User: How can a small helical binder grip a surface that mixes aromatic and aliphatic side chains with charges and exposed strand backbone? Covering the greasy parts sheds water, but any polar group buried along the way needs a new partner. The target is a capsid protein from Riboviria, and the minibinder has 66 residues.

Target: MAKTKTKNKSNNSNNNTNKQKPKRGQNVVVRAPTSQSVRRTTQNSGERQTILLFDVKKGLNNYDLVPAKIPWLKGIAPSYQRWKLNNVRIWYEPRVSTATNGTVAMAVQRDFQDGTPTSRESLVLSGGAVRAAVWDQCSLGVQSGPLREYCSLSSFNGLSPTDKNDRALGRVFCWADVDSDMTAGYVYMSYSPEFQGPVDPATQAEG

Starting binder: SPLIEKQRALFREAKAARFADPEEIHRRFQELGEQAVDEGLSRPDFLELQRVYNRGLRAMEAARRQ

A model of the two together, with the target as the first chain:
């Protein structure tokens, strides 16, 4: 008797195209308060970008994923209350040949209460760690999570670890286990930024 | 803005060198972005600087795939 019926209206979301836009009359009534200055229509996303995070040297290399440190974000993010990074990919690009001995391991720690890795082994045990020969590429993705509040770098540096979790995507760590002091490779990040809540320049926290 | 012209010049220089040192190119573009923040470039000018950067990166990626 399988004829489960009645799932008759399923996806009309092709409404779609219909639009999404709240039907004026109807949803607009629900939003009646502000008649229009709707800033929320244009500030929510930016073009995908790729940046160089750091050169990879022997031992531990790290980078805090805060908009106040990221060159292109630090010029824009202060104009908004909240931010997030979408479709984040981070990868190691080797600079050395296949004749070079050694390994790299990379992870993103999302919780600033976790300690800085003191060994390659502790880094590799992190959730989501990736590793490769020093001459090979590896990559990982980072889930964006919720929108986070913007703060200046000086304010960020003064926050408790728990409060830092609400202001940064995490910390990138890369451990190069190589024999000599050299640049083994590079770590890059690509992402699509998203911003919400424009701020009046007169009320920006850094101002 | 002079920084926008510097970024355009950097892109032309990098392209003429066939993007031979991609990491140095990334560093130089990113340093101009830092300088723009330090100089307080207006938001429209900063967005234009960023657009030139993104165009340069796409050209560099296209050249590397050849």
């Amino acid at each position: 008797m399988a004829k489960t019926k009645t799932k008759n209206k399923s996806n009309n979301s092709n409404n779609n195209t219909n639009k999404q836009k709240p039907k004026r009359g109807q949803n607009v009534v629900v939003r009646a308060p502000t008649s229009q200055s709707v800033r929320r229509t244009t500030q929510n996303s930016g073009e995908r970008q790729t940046i160089l995070l750091f050169d990879v040297k022997k031992g531990l290399n790290n980078y805090d994923l805060v908009p106040a440190k990221i060159p292109w974000l630090k010029g824009i993010a202060p104009s908004y209350q909240r931010w997030k990074l979408n479709n984040v990919r981070i990868w190691y690009e080797p600079r050395v040949s296949t004749a070079t001995n050694g390994t790299v391991a990379m992870a993103v720690q999302r919780d600033f209460q976790d300690g800085t890795p003191t060994s390659r082994e502790s880094l590799v045990l992190s959730g989501g760690a990736v590793r490769a020969a020093v001459w090979d590429q590896c990559s990982l993705g980072v889930q964006s999570g919720p929108l986070r509040e913007y703060c200046s770098l000086s304010s960020f540096n003064g926050l408790s670890p728990t409060d830092k979790n609400d202001r940064a995507l995490g910390r990138v760590f890369c451990w190069a286990d190589v024999d000599s002091d050299m640049t083994a490779g590079y770590v890059y990040m690509s992402y699509s930024p998203e911003f919400q809540g424009p701020v009046d320049p007169a009320t920006q926290a850094e101002g | 803005s002079p920084l926008i012209e510097k970024q355009r010049a950097l892109f032309r220089e990098a392209k003429a060198a066939r993007f031979a040192d991609p990491e140095e190119i990334h560093r130089r573009f990113q340093e101009l972005g830092e300088q723009a923040v330090d100089e307080g470039l207006s938001r429209p000018d900063f967005l234009e600087l960023q657009r030139v950067y993104n165009r340069g990166l796409r050209a560099m990626e296209a050249a590397r795939r050849q």

Expert: The binder's second and third helices lie across target strands bearing T50, L52 and Y188 and a helical patch around W72. Nothing here is measured: structures and binding effects alike are computational predictions. Each candidate is compared with the parent, the best design so far.

User: Is F29G beneficial, detrimental or neutral?

Expert: Strongly beneficial, as predicted, so it becomes the parent. Position 29, on helix 2, only grazes target W72 with either residue. Binder R43 switches from target Y80 to S79, and binder E23 leaves target Y188. Removing the ring may let the helices settle differently, but the contacts don't explain the gain.

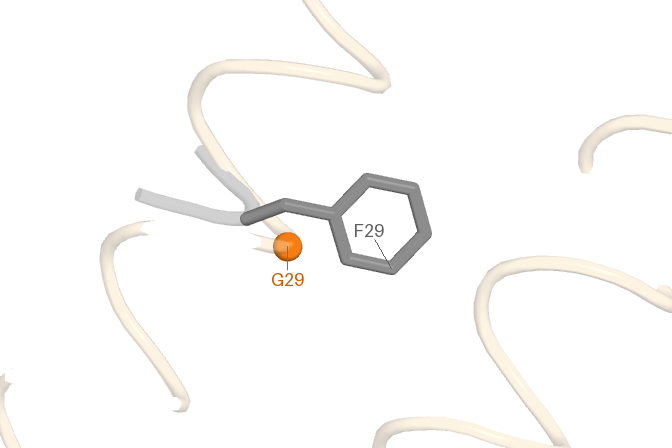
F29G is shown with the old residue gray and the new orange; target residues, otherwise blue, are too distant to appear. Here and below, any dashes link polar atoms that lie close in one sampled model; the discussion ignores those that don't recur across predictions.

User: Is E23L worse at binding than the parent?

Expert: Yes, far worse in the prediction. Binder E23, on helix 2, rests against target Y186, and with leucine no reliable binding arrangement emerges. This spot may need a polar side chain.

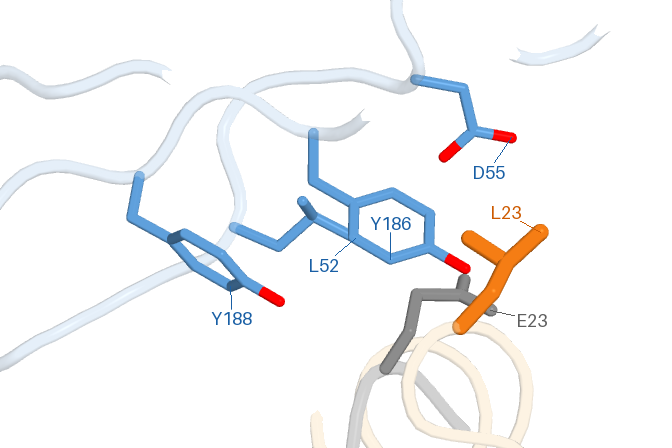
E23L is shown with target L52, D55, Y186 and Y188.

User: Which way does Q30A move binding?

Expert: Predicted binding falls steeply. Binder Q30, on helix 2, touches target I51, L52 and P71 and hydrogen-bonds to the L52 backbone. Alanine reaches only P71, probably leaving a gap and an unpartnered backbone group.

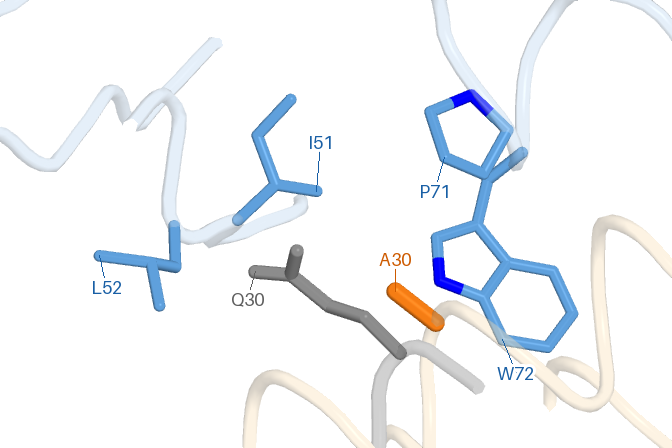
Q30A is shown with target I51, L52, P71 and W72.

User: Rate Q30F+F46I: helps, hurts or neutral?

Expert: It is predicted to hurt badly. Phenylalanine cannot make glutamine's hydrogen bond, and isoleucine replaces the helix 3 ring that covers target W72, G75 and I76. The candidate cannot be placed with confidence, and neither edit can be blamed alone.

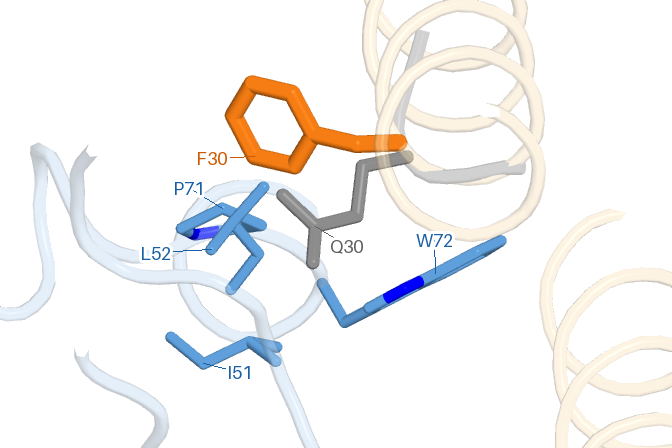
Q30F, with the candidate overlaid on the parent's pose, appears beside target I51, L52, P71 and W72.

User: Would Q30V+F46W make binding worse or better?

Expert: Much worse, as modelled. Tryptophan keeps the contacts with target W72, G75 and I76, whereas valine keeps only P71 and loses the bond to the L52 backbone. The resemblance to Q30A points to position 30, though the larger ring may also cost something.

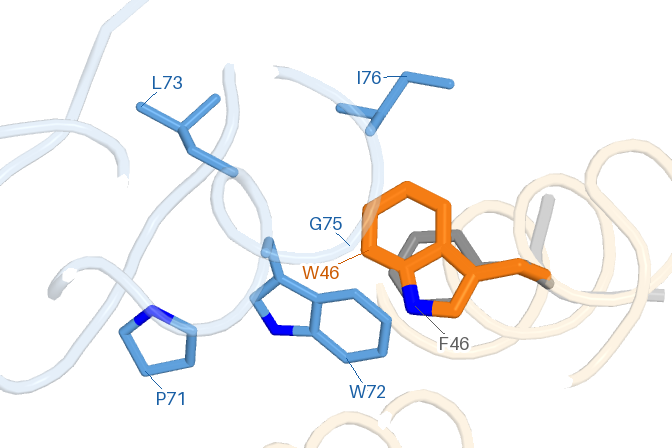
F46W is shown with target P71, W72, L73, G75 and I76.

User: Choose a label for E23Q+R27E: beneficial, detrimental or neutral.

Expert: Highly detrimental to predicted binding. Binder Q23 still meets target Y186 and adds L52, but reversing the charge at 27, a turn along helix 2, removes the salt bridge to target D55. Binder Q50 and N54 also lose hydrogen bonds to target Q49. Repulsion from D55 is plausible, though the edits aren't separated.

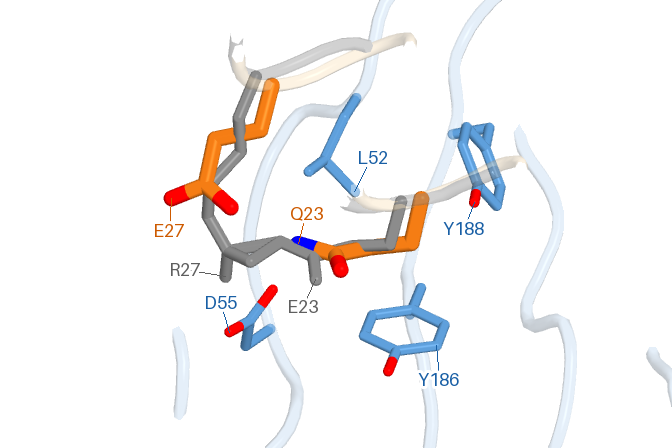
E23Q+R27E is shown with target L52, D55, Y186 and Y188.

User: Does L57M bind worse than the parent?

Expert: Yes, it is expected to bind far worse. Binder L57, on helix 3, brushes target T50, while methionine finds no lasting partner. Binder Y53 even gains a hydrogen bond to the target's T50 backbone, so the contacts leave this large loss unexplained.

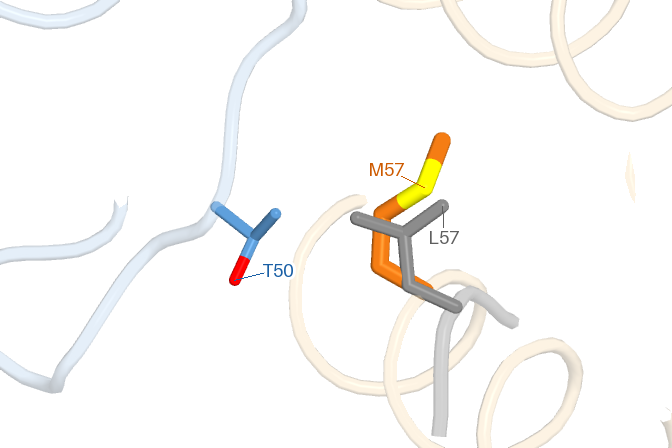
L57M is shown beside target T50.

User: For R43K, what is the direction of any change?

Expert: Sharply downward for computed binding. On helix 3, arginine hydrogen-bonds to target S79, and lysine bonds to Y80 instead. Binder Q50 gains a bond to the target's W72 backbone, while binder N54 loses its bond to target Q49. These exchanges don't clearly account for the drop.

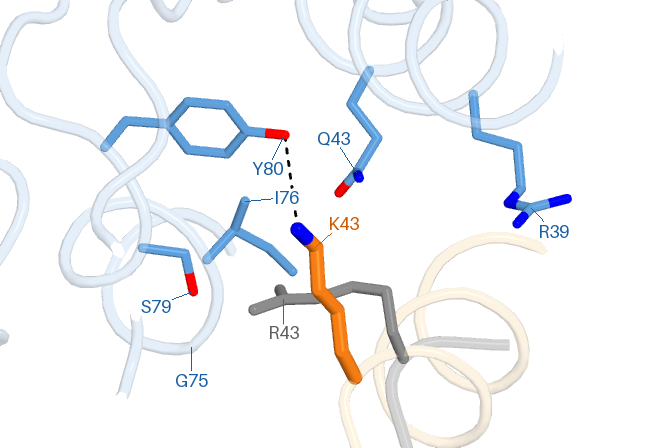
R43K is shown with target residues including I76, S79 and Y80.

User: Does Y53I help, hurt or do neither?

Expert: It hurts predicted binding severely. Binder Y53, on helix 3, lies against target W72, and isoleucine yields no trustworthy complex. A short, branched side chain probably cannot match the ring's reach and flat face.

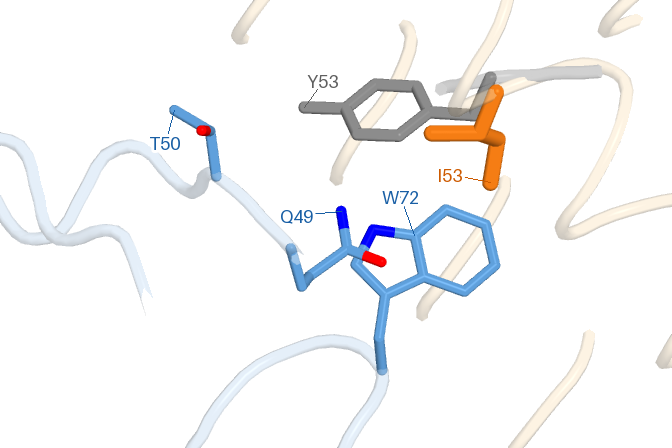
Y53I, overlaid on the parent's pose, appears with target Q49, T50 and W72.

User: Hypothetically, would H26F+L57V bind worse or better?

Expert: Better, by prediction, and both edits join F29G in the parent. On helix 2, histidine touches target L52 and Y188; phenylalanine adds T50 and I51. Valine, like leucine, only skims T50. Binder Y53 gains a hydrogen bond to the target's T50 backbone, and binder R43 engages target Y80. A nonpolar ring plausibly suits this strand surface, but neither edit is tested alone.

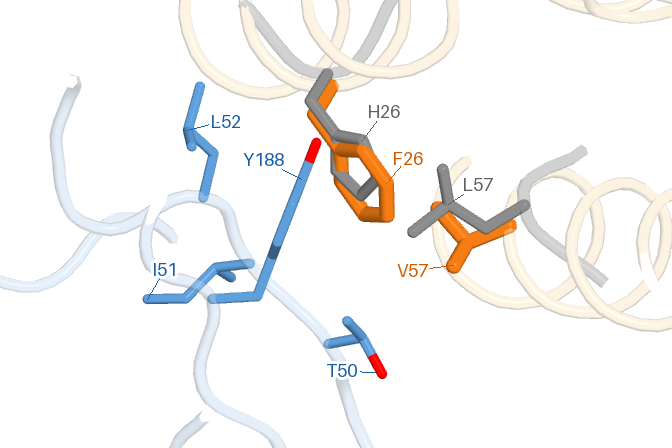
H26F+L57V is shown with target T50, I51, L52 and Y188.

User: Which label fits V37G: beneficial, detrimental or neutral?

Expert: Neutral in the prediction, so the parent stays. Valine on helix 2 leans on target K74, whereas glycine just grazes G75. Target K74 trades its salt bridge with binder E34 for one with binder D38, which may offset the lost packing.

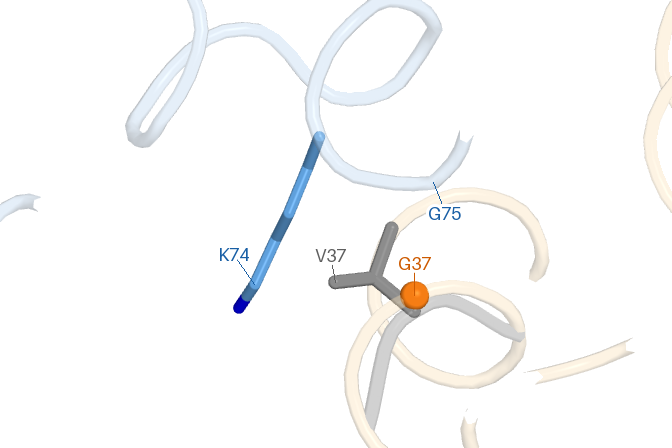
V37G, with the parent overlaid on the new pose, appears beside target K74 and G75.

User: Is E23Y+G33F worse than the parent?

Expert: Yes, predicted binding is worse. Tyrosine keeps target Y186, adds L52 and hydrogen-bonds to D55. Phenylalanine, also on helix 2, covers target P71 and W72 where glycine made little contact. However, the binder loses R27's salt bridge, F26's contact with target L52 and L49's with target W72. The added bulk seems to displace existing interactions.

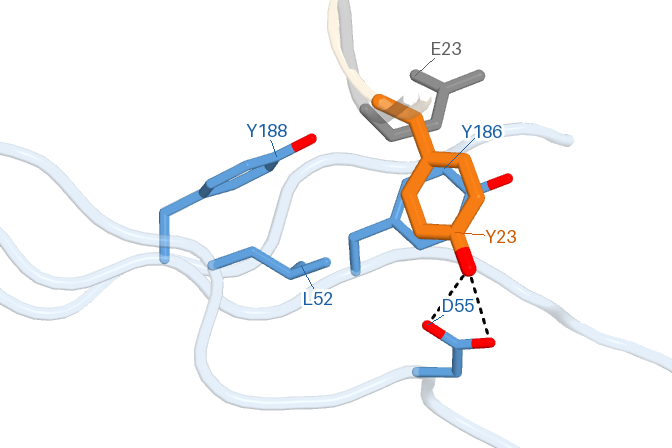
E23Y is shown with target L52, D55, Y186 and Y188.

User: In which direction does E34I+L49P take binding?

Expert: Far downward, as computed, with no dependable placement on the target. In the parent, E34 on helix 2 pairs with target K74, and L49 on helix 3 touches target W72. Proline may distort its helix, but its effect cannot be separated from isoleucine's.

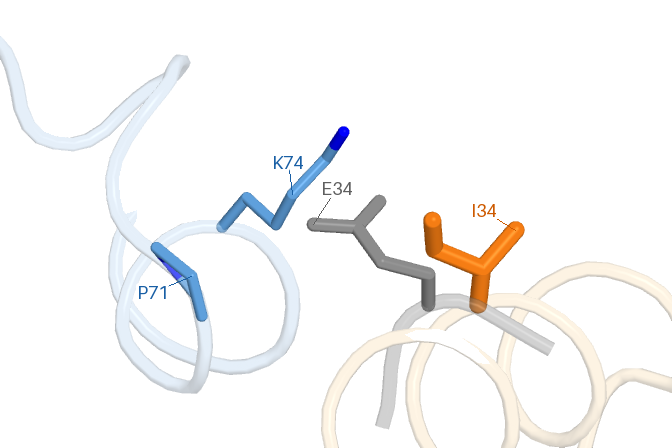
E34I, with the candidate overlaid on the parent's pose, appears beside target P71 and K74.

User: Rate R43K on the current parent: helps, hurts or neutral?

Expert: Neutral for predicted binding, and it isn't kept. Here arginine and lysine both rest against target Y80 and hydrogen-bond to it. In the earlier parent arginine bonded to target S79, so the cost of this edit may depend on how the helix is seated.

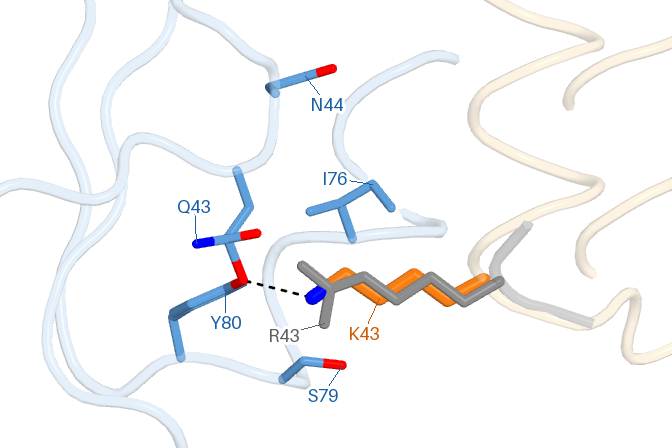
R43K is shown with target Q43, N44, I76, S79 and Y80.

User: Would L47R make the binder worse or better?

Expert: Neither, as modelled, so leucine stays. Both residues reach target I76 from helix 3, arginine presumably using its hydrocarbon stem. Elsewhere, packing against target L52 passes from binder Q30 to R27, and binder R43 stops packing against target Y80.

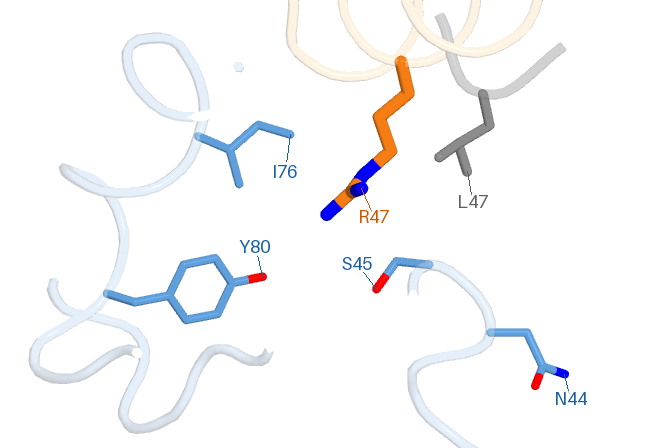
L47R is shown with target N44, S45, I76 and Y80.

User: Is F26W+Q30V beneficial, detrimental or neutral?

Expert: Very detrimental, the prediction says. Tryptophan keeps target T50, L52 and Y188 but loses I51. Valine again touches only target P71, without the backbone bond, and binder N54 loses packing against target E47 and Q49. This fits the other losses at position 30, although tryptophan may contribute.

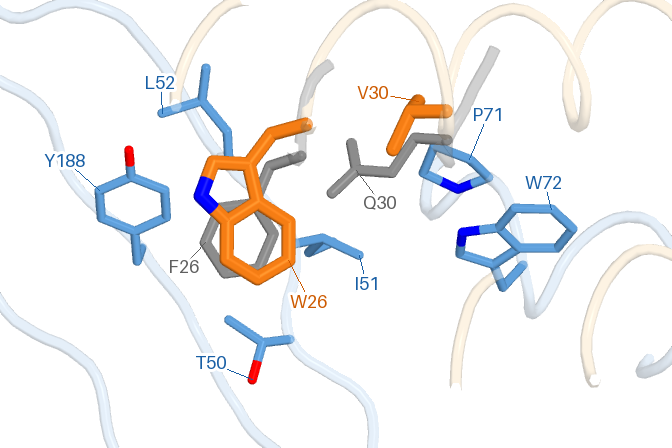
F26W+Q30V is shown with target T50, I51, L52, P71, W72 and Y188.

User: Is E34Q worse at binding than the parent?

Expert: No, it is predicted to be better, and it is carried forward. Glutamine gives up the salt bridge and packing with target K74 and settles against P71. Binder V37 also reaches that proline as binder Q30 leaves it, and binder R27 gains target L52. An exposed salt bridge can be worth little, and a neutral amide may be easier to tuck beside the proline.

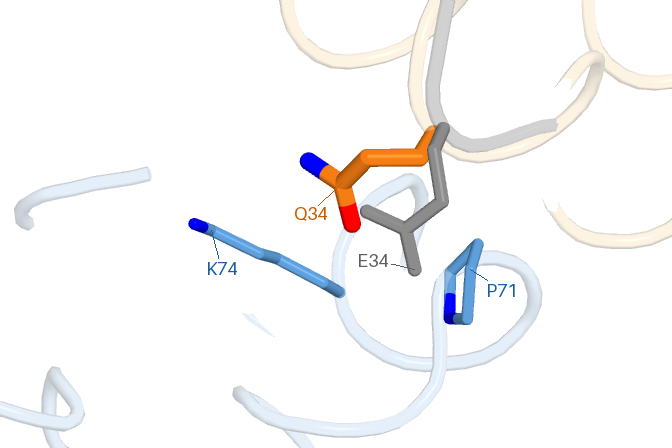
E34Q is shown with target P71 and K74.

User: Which way does binding go with Q30W+Y53A?

Expert: Steeply down in the prediction, with no credible bound arrangement. In the parent, Q30 and Y53 hydrogen-bond to the target backbone at L52 and T50 and touch I51 and W72, respectively. Replacing both probably strips away the binder's hold on that strand.

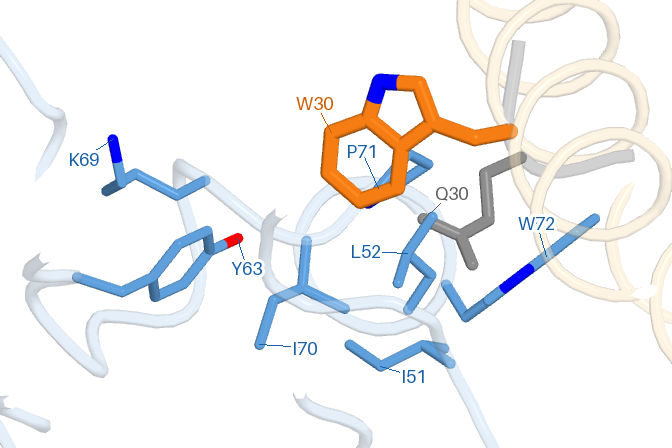
Q30W, with the candidate overlaid on the parent's pose, appears with target residues including I51, L52, P71 and W72.

User: Which design ranks highest overall?

Expert: F29G+H26F+L57V+E34Q, which has a confidently modelled interface and is predicted to bind far better than the start.

Its sequence: SPLIEKQRALFREAKAARFADPEEIFRRGQELGQQAVDEGLSRPDFLELQRVYNRGVRAMEAARRQ

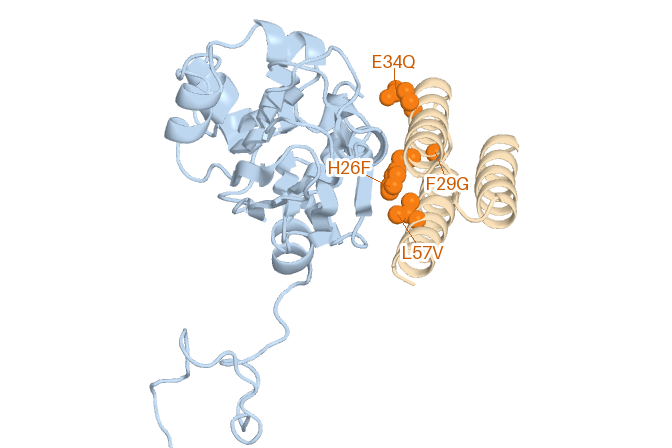
The final complex shows the target in pale blue and the binder in pale orange, with side chains that differ from the start as orange spheres.

User: What does this target want from a binder?

Expert: The predictions favor nonpolar packing combined with hydrogen bonds to the target's strand backbone. Binder Q30 and Y53 supply those bonds, F26 covers the strand surface, and F46, L49 and Y53 gather around target W72. Around that core, the best model has binder E23 against target Y186, and binder R27 and R58 paired with target D55 and E47.

On the binder, they also favor glycine over phenylalanine at 29, glutamine over glutamate at 34, and F26 together with V57. Positions 37 and 47 tolerate the edits tried, while lysine at 43 depends on the parent. They disfavor leucine at 23, isoleucine at 53, methionine at 57 and every candidate that replaces Q30. Less certainly, because the edits come in pairs, they argue against an acid at 27, proline at 49 and added bulk at 23 and 33.